Designing a nanobody against a HicA family toxin

The target is a type II toxin-antitoxin system HicA family toxin from Aquimarina sp. MAR_2010_214: MKQEGIYSVAQLAAYLKSEAYHLTYRQGSNDAYYNPRNRQYIFIPIFHERLLSKEEIIELFTESKATDLPPELEYHRFTLYLHAR

The starting binder is a 124-residue nanobody: QVQLQESGGGLVQAGGSLRLSCTVSGRTDITVAMGWFRQAAGKGREFVAAMGLRSGRTYHTDSVKGRFTISKDSAKNTMYLQMNSLKPEDTAVYYCAHGLIFLPGDINGNFGNWGQGTQVTVSS

The two are predicted to dock like this:
């Protein structure tokens, strides 16, 4: 459950960059990542050492307009990215 | 920029009901969360309720659970707080808030922009 998928904001940012997202600006305590291919934003926390649970990462994908994929599938793609490194 | 306008506050007897409204304008395309906070005289601002706008997931503080319901009307860019079974301890200024992120494990950290507030007074 929550033990699975404890990953840092830095790891999430790396995944987003691999998916053509670019850090563009900061607003409050969040960084805006923009993908020019689909013209969408996703916001993630600014503190890169912060750990996020699987549920929190799925929530970030759920609230984003950034993907047509189900959030659980996007999470799976994220974990595959990290483990292929 | 996001502008927030609360309405619907007033004076009500204990046991009564009120519905607060929050109308959102400006950069609504990036807003993913909305919430309500309240501040009683001489106390700090406390979390009341919040929702994720795309997921529809809601969270309520324990003291209002079962009595207050947060909801939205996406066509009107309006969020509501339906307040039933009101008690004198619910007396406070109620603030609408918006967020660019919605993390359930840190509800207070999701919100950084606030309305001016609307007074709710519950008489015994």
């Amino acid at each position: 459950m929550k033990q699975e998928g404890i990953y840092s904001v830095a790891q999430l940012a790396a995944y987003l960059k691999s998916e053509a997202y670019h850090l563009t600006y900061r607003q409050g305590s969040n960084d805006a990542y923009y993908n020019p291919r689909n013209r969408q934003y996703i916001f993630i926390p600014i503190f890169h050492e912060r750990l996020l649970s699987k549920e929190e990462i799925i929530e970030l994908f759920t609230e984003s307009k950034a993907t047509d994929l189900p959030p659980e599938l996007e999470y799976h793609r994220f974990t595959l990215y990290l483990h292929a490194r | 920029q996001v502008q927030l306008q609360e309405s619907g506050g007033g004076l009500v007897q204990a046991g009564g009901s009120l519905r607060l409204s929050c109308t959102v304008s400006g950069r609504t395309d990036i807003t993913v969360a909305m919430g309500w906070f309240r501040q009683a005289a001489g106390k700090g601002r406390e979390f009341v309720a919040a929702m994720g706008l795309r997921s529809g997931r809601t969270y309520h503080t324990d003291s209002v659970k079962g009595r207050f319901t947060i909801s939205k009307d996406s066509a009107k860019n309006t969020m509501y707080l339906q307040m039933n079974s009101l008690k004198p301890e619910d007396t406070a200024v109620y603030y609408c808030a918006h967020g660019l992120i919605f993390l359930p494990g840190d509800i207070n950290g999701n919100f950084g922009n606030w309305g001016q507030g609307t007074q709710v007074t519950v008489s015994s």

Residues are numbered sequentially along each chain, without an antibody numbering scheme. The site has an acidic, helical side, where the target presents Glu55, Glu56, Glu59 and Glu63 around Leu60, with Arg50, Ser64 and Lys65 in nearby loops. Its other side is made of strands, where Phe43, Ile44 and Pro45 offer nonpolar surface beside Gln27 and Asn30. At the start, the binder's CDR2 faces Glu59 and Glu63, while CDR1 and CDR3 touch both sides.

Every structure and binding outcome here is a computational estimate, and none has been measured. Each design is made from the best one so far, called the parent, and is compared with it. All edits are to the binder.

1. Arg54→Asp + Arg57→Asn + Leu100→Ile. In CDR2, Arg54 hydrogen-bonds to the target's Glu63 and lies against Ser64 and the like-charged Lys65, while Arg57 forms a salt bridge with Glu59. Leu100, in CDR3, rests on the target's Gln27 and Phe43. Predicted affinity falls relative to the parent, and the edits are dropped. The model finds no reliable pose. Removing two positive charges and adding a negative one beside an acidic helix is a plausible cause, though the three edits cannot be separated.

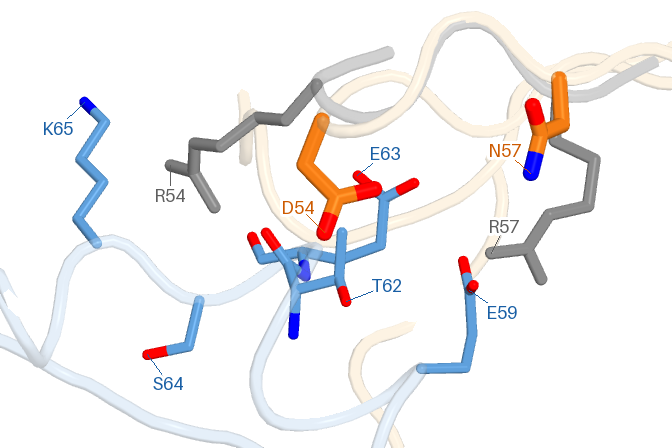
Arg54→Asp and Arg57→Asn laid onto the parent's pose, with old side chains in gray, new ones in orange, and the target's Glu59, Thr62, Glu63, Ser64 and Lys65 in blue. Each close-up shows one of several predicted models, with close polar atoms joined by dashes; the text follows the consensus of the predictions, so the two can differ.

2. Leu100→Gln. This puts a polar side chain of similar length where leucine meets the target's Gln27 and Phe43. The computed effect on binding is about neutral, so the parent stays. The position may not strictly need a hydrophobic residue, but the pose is too uncertain to say what glutamine touches.

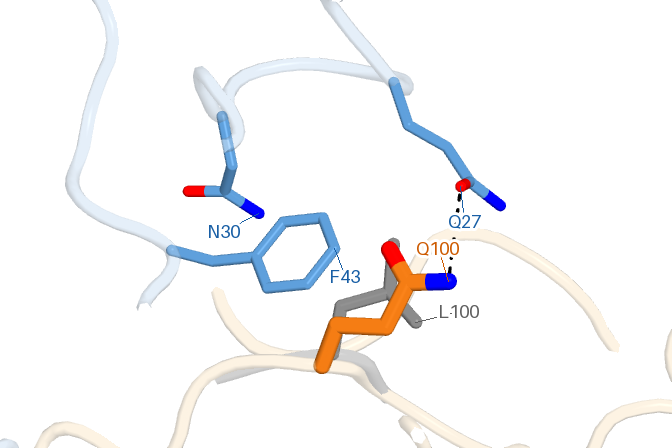
Leu100→Gln with the target's Gln27, Asn30 and Phe43.

3. Ser55→Thr. This CDR2 serine hydrogen-bonds to the target's Glu63 through both its backbone and its side chain. Carrying threonine, the binder is predicted to bind worse than the parent, and the edit is discarded. No dependable pose emerges. Threonine keeps the hydroxyl, so I suspect its extra methyl group crowds the contact or disturbs the loop geometry behind the paired bonds.

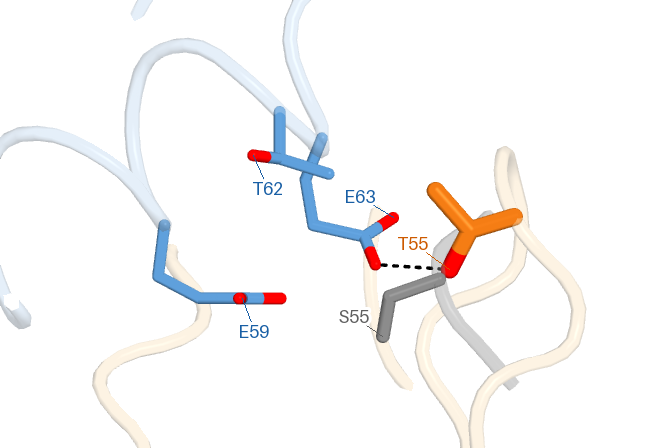
Ser55→Thr with the target's Glu59, Thr62 and Glu63.

4. Val32→Trp + Gly52→Ile + Leu53→Val. Val32, in CDR1, sits against the target's Glu63, which the CDR2 residues Gly52 and Leu53 only graze. This variant is expected to bind less tightly than the parent and is set aside. Its placement on the target is unresolved. Tryptophan and isoleucine add a lot of bulk near one glutamate and may crowd it, but no single edit can be blamed.

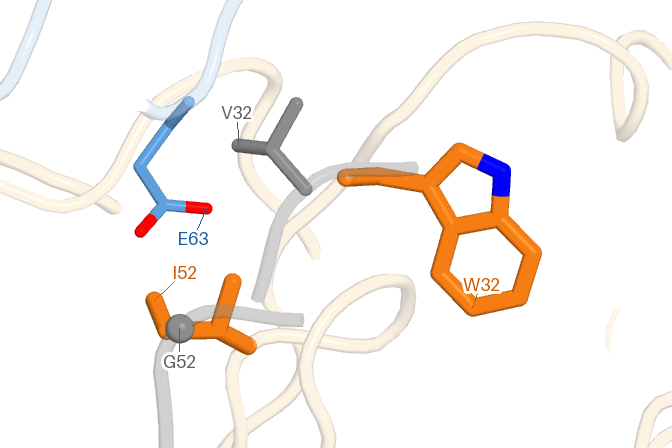
Val32→Trp and Gly52→Ile with the target's Glu63.

5. Leu100→Tyr. An aromatic ring replaces the leucine lying on the target's Gln27 and Phe43. The prediction is a probable wash, and leucine stays. Tyrosine packs against the same two residues. Taken with the glutamine result, this suggests a fairly open spot that accepts different long side chains without rewarding extra size.

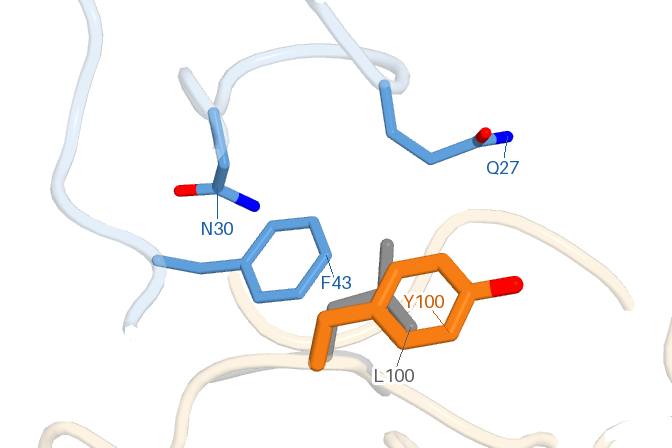
Leu100→Tyr with the target's Gln27, Asn30 and Phe43.

6. Ser55→Arg + Leu103→Arg + Pro104→Glu. Ser55 holds the target's Glu63, while in CDR3 Leu103 lies on Glu56 and Leu60, and Pro104 on Glu59. The model rates this as probably a worse binder, and the parent is retained. There is no trustworthy pose to inspect. Any of the edits could hurt, since they remove the serine hydroxyl, put a charge against the target's Leu60 and bring an acid up to Glu59. Adding net positive charge is apparently not enough at this acidic site.

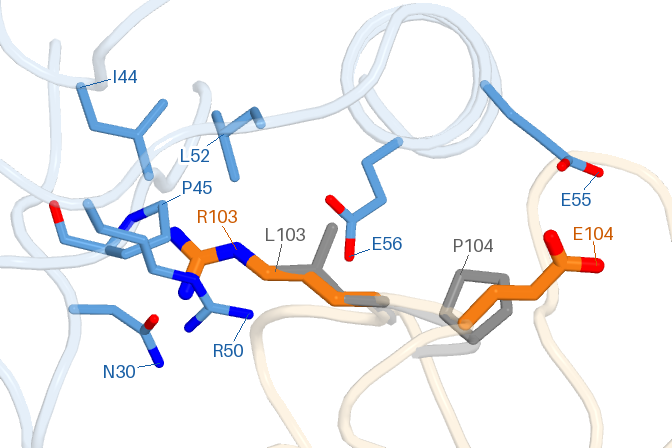
Leu103→Arg and Pro104→Glu laid onto the parent's pose, with target residues including Pro45, Arg50, Leu52, Glu55 and Glu56.

7. Ile101→Gly. This CDR3 isoleucine spans the two sides of the site, touching the target's Asn30, Ile44, Pro45 and Leu60. Computed affinity decreases, so isoleucine remains. The variant cannot be placed with confidence. Glycine probably leaves a nonpolar patch uncovered and makes the loop more flexible too.

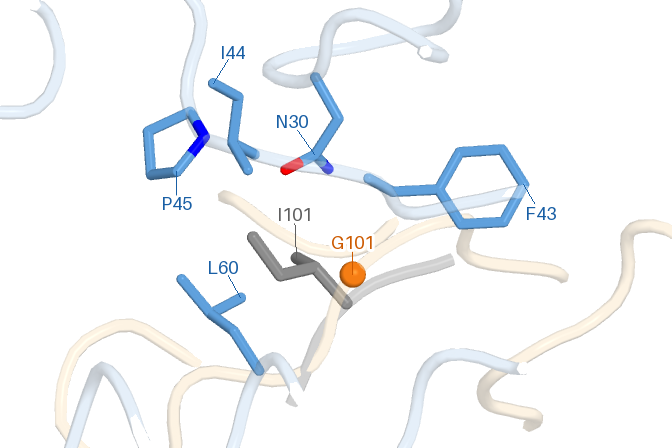
Ile101→Gly with the target's Asn30, Phe43, Ile44, Pro45 and Leu60.

8. Pro104→Arg. The proline simply rests against the target's Glu59. The edit is predicted to favor binding, and this design becomes the parent. Arg104 keeps the packing and adds a salt bridge and a backbone hydrogen bond to Glu59. The binder's Tyr59 also gains a hydrogen bond to that glutamate, while Arg57 loses its salt bridge there and Arg54 loses its bond to the target's Glu63 backbone. The likely benefit is twofold: arginine complements the acid, and it has the backbone NH that proline lacks.

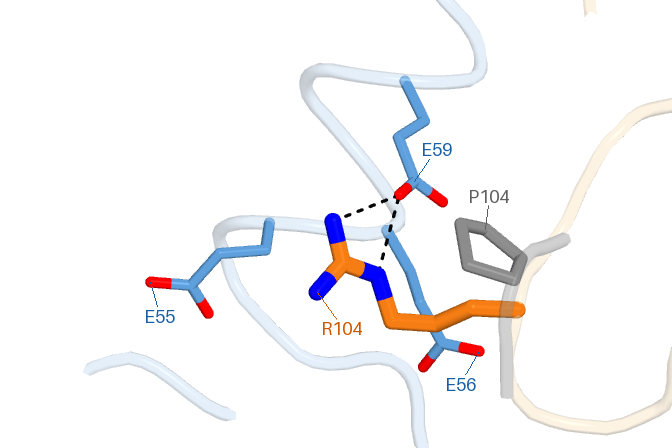
Pro104→Arg with the target's Glu55, Glu56 and Glu59.

9. Arg57→Lys. In the new parent, Arg57 only brushes the target's Glu59. With lysine, the binder is expected to bind much like the parent, and arginine is kept. Lys57 does form a salt bridge with Glu59. Perhaps that adds little because Arg104 already engages the same carboxylate.

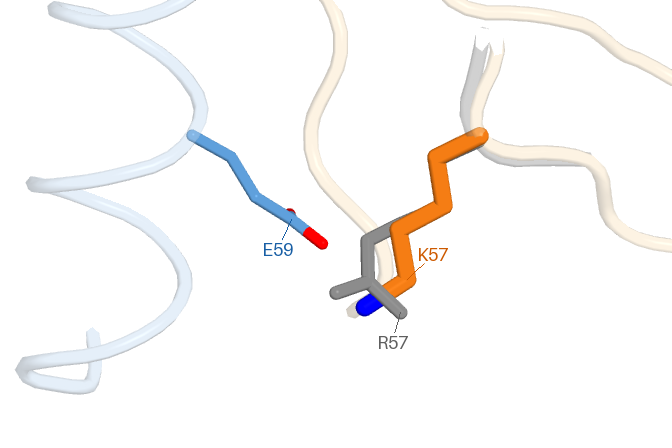
Arg57→Lys with the target's Glu59.

10. Thr31→Val + Ile101→Val + Gly112→Gln. Neither Thr31 in CDR1 nor Gly112 in CDR3 makes steady contact, while Ile101 now touches the target's Asn30, Phe43 and Pro45. The variant is predicted to bind more tightly than the parent, and all three edits go forward. Val31 stays out of contact, Val101 packs against the target's Asn30, Phe43 and Ile44, and Gln112 hydrogen-bonds to Ser29 and Asn30. Those new bonds could help, and valine preserves the nonpolar contact that glycine could not supply, but the credit belongs to the set.

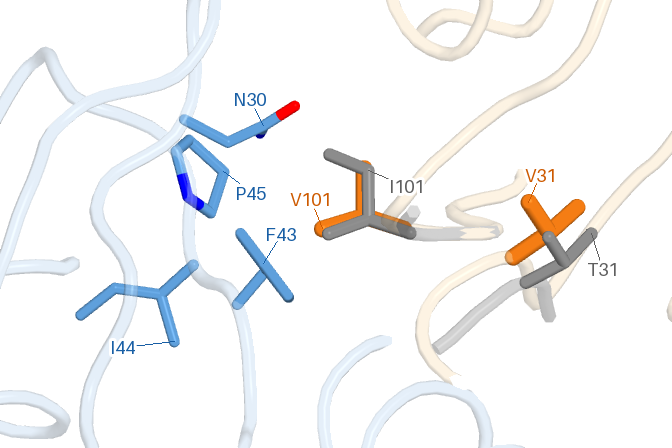
Ile101→Val and Thr31→Val with the target's Asn30, Phe43, Ile44 and Pro45.

11. Val32→Tyr. The valine lies against the target's Glu63. The model points to a large impairment of binding, and the edit is rejected. No convincing pose is found. This single edit echoes the tryptophan-containing design, and suggests there is too little room for an aromatic ring beside the glutamate that CDR2 holds.

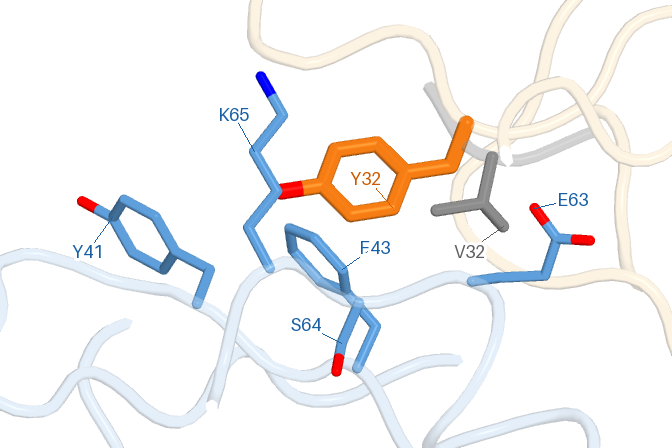
Val32→Tyr with the target's Tyr41, Phe43, Glu63, Ser64 and Lys65.

12. Leu100→Thr. Leucine still covers the target's Gln27 and Phe43. By prediction this is probably a weaker binder, so the parent stands. Thr100 keeps the Phe43 contact and hydrogen-bonds to the target's Asn30, and Val101 picks up Leu60, but the packing on Gln27 is gone. Since glutamine and tyrosine were tolerated on an earlier parent, reach or shape seems to matter more than polarity. Threonine branches close to the backbone, as does the isoleucine of design 1, although that edit was never tested alone.

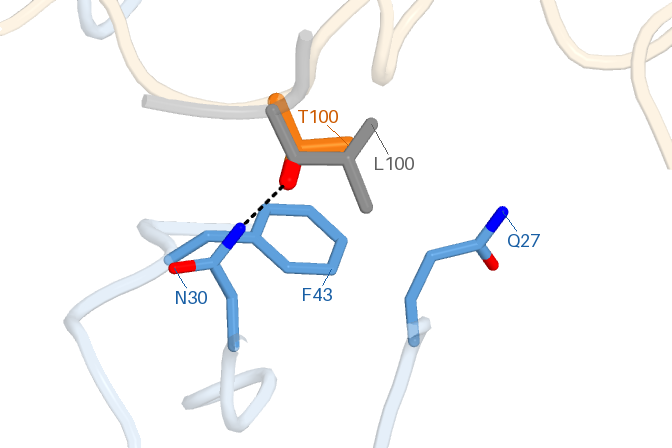
Leu100→Thr with the target's Gln27, Asn30 and Phe43.

13. Met34→Leu + Val101→Ile + Arg104→Pro. Met34, in CDR1, has no steady contact. Val101 touches the target's Asn30, Phe43 and Ile44, and Arg104 lies along Glu55, Glu56 and Glu59, with its salt bridge and backbone bond to the last. Predicted affinity drops sharply, and none of the edits is kept. Leu34 makes no lasting contact, Ile101 trades Ile44 for Leu60, and Pro104 only packs against Glu55 and Glu59. The binder's Leu103 also loses the target's Pro45, and Gly105 loses its backbone bond to Glu56. Proline is the main suspect, given design 8, though the other two edits may contribute.

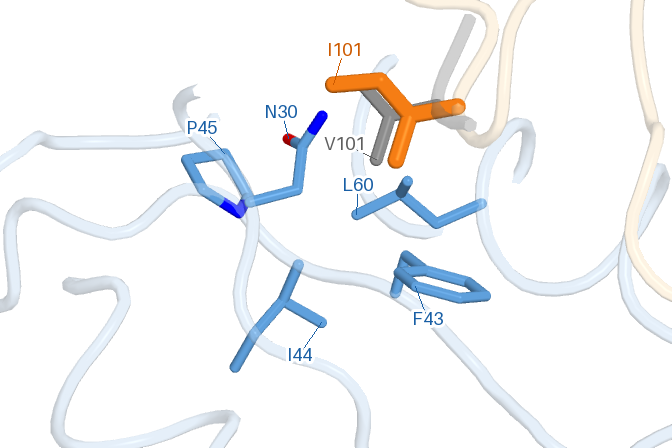
Val101→Ile with the target's Asn30, Phe43, Ile44, Pro45 and Leu60.

14. Asp106→Ser. This CDR3 aspartate makes only glancing contact with the target's Arg50 and Glu56. The computed effect is unfavorable for binding, and aspartate stays. Ser106 still grazes Arg50, so the contacts hardly explain the loss. The aspartate may attract Arg50 at a distance or help shape the loop.

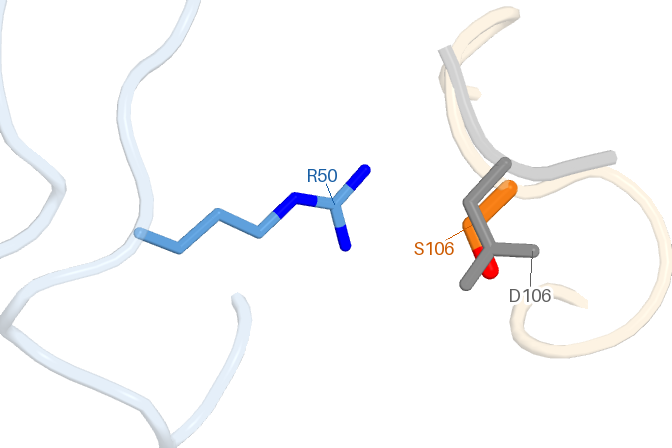
Asp106→Ser with the target's Arg50.

15. Val32→Ala + Arg54→Tyr + Ser55→Gly. All three original residues meet the target's Glu63, Val32 by packing and the other two with hydrogen bonds, and Arg54 also lies along Ser64 and Lys65. Carrying these edits, the binder is predicted to bind far worse than the parent, which is retained. The model settles on no clear pose. Stripping packing, a positive charge and a hydroxyl from around Glu63 probably undoes that anchor, though each edit's share is unknown.

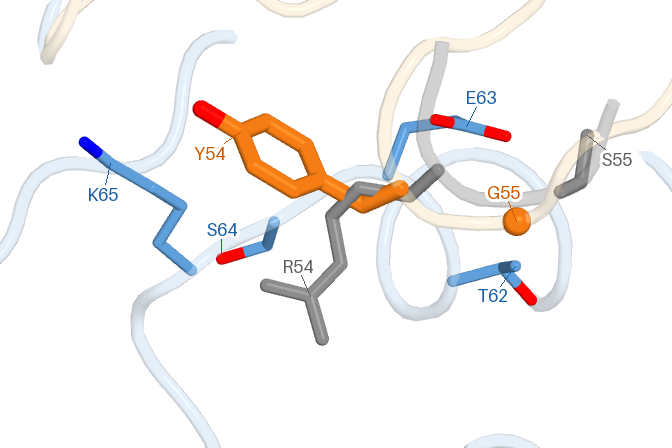
Arg54→Tyr and Ser55→Gly with the target's Thr62, Glu63, Ser64 and Lys65.

16. Met34→Leu + Gly99→Ala + Gly105→Ser. Met34 and the CDR3 residue Gly99 have no steady contact, while Gly105 bonds to the target's Glu56 through its backbone. This variant is expected to bind more tightly and becomes the parent. Ser105 keeps the backbone bond and adds hydrogen bonds to the target's Arg50 and Glu56, while the binder's Phe102 loses its packing on Glu63. Leu34 and Ala99 remain out of contact. A hydroxyl suits a spot between opposite charges because it can both donate and accept, and replacing two glycines may stiffen CDR3, but neither explanation is isolated. Leu34 also appeared in design 13, so it is at least compatible with a predicted gain.

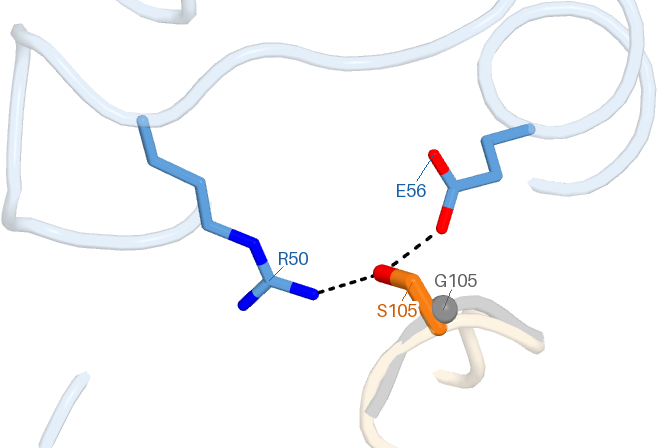
Gly105→Ser with the target's Arg50 and Glu56.

17. Ser55→Leu. The serine still makes its backbone and side-chain hydrogen bonds to the target's Glu63. The prediction is a severe impairment, and serine is kept. Leu55 makes neither bond and rests on the target's Thr62 instead. Other packing is lost too: Arg54 from the target's Ser64, Arg57 from Glu59 and Leu103 from Pro45. Together with the threonine result, this suggests that the position needs both a hydroxyl and a very small side chain.

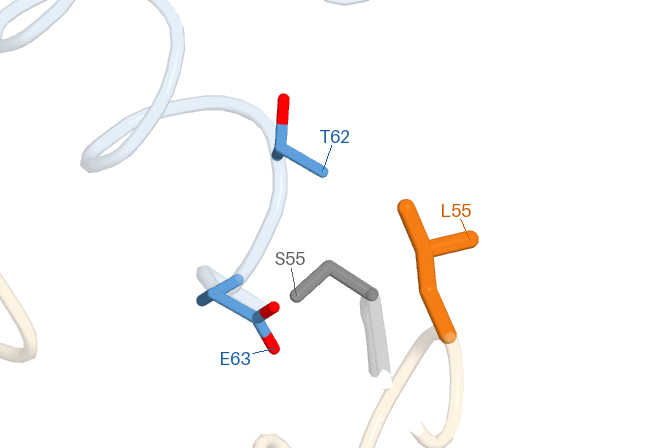
Ser55→Leu with the target's Thr62 and Glu63.

18. Asn110→Gln. This lengthens a CDR3 side chain that has no steady contact with the target. The model rates it as probably a better binder, and the edit is adopted. Gln110 makes no steady contact either, so the interface does not explain the gain. An effect on loop conformation is only a guess.

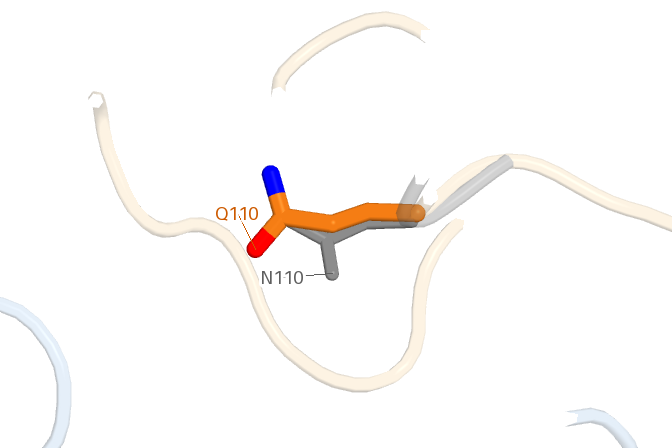
Asn110→Gln, with no target residue close enough to be drawn.

The best design overall is design 18, which carries Thr31→Val + Met34→Leu + Gly99→Ala + Ile101→Val + Pro104→Arg + Gly105→Ser + Asn110→Gln + Gly112→Gln. It is predicted to bind far better than the start, with a confidently modelled interface. In that model Arg57 forms salt bridges with the target's Glu59 and Glu63, while the Gln112 hydrogen bonds seen in design 10 are not among the main contacts.

The final sequence is: QVQLQESGGGLVQAGGSLRLSCTVSGRTDIVVALGWFRQAAGKGREFVAAMGLRSGRTYHTDSVKGRFTISKDSAKNTMYLQMNSLKPEDTAVYYCAHALVFLRSDINGQFQNWGQGTQVTVSS

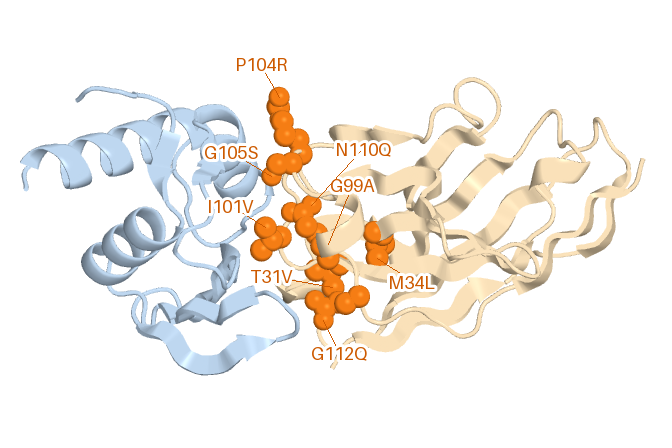
The whole final complex, with the target in pale blue, the binder in pale orange and the side chains that differ from the start as orange spheres.

On the target's acidic helix, the predictions favor precisely placed positive charges and hydrogen-bond donors. Glu63 is best served by the binder's Ser55, with Arg54 and the compact Val32 alongside. Glu59 favors arginine at binder position 104, which offers both a charge and a backbone NH, while either arginine or lysine serves at 57. The target's Glu56 and Arg50 suit a serine at 105, though that edit was only tested in company, and Asp106 is worth keeping beside it.

Across the strands and Leu60, the predictions favor nonpolar packing from the binder's Ile30, Leu100, Val101 and Leu103. Position 101 appears to need an aliphatic side chain, while 100 is more permissive, accepting leucine, glutamine or tyrosine. They argue against aromatic bulk at 32, replacing the serine at 55, threonine at 100, glycine at 101 and proline at 104. Less certainly, because those edits came in groups, they also argue against bringing acidic side chains up to the target's Glu59 and Glu63.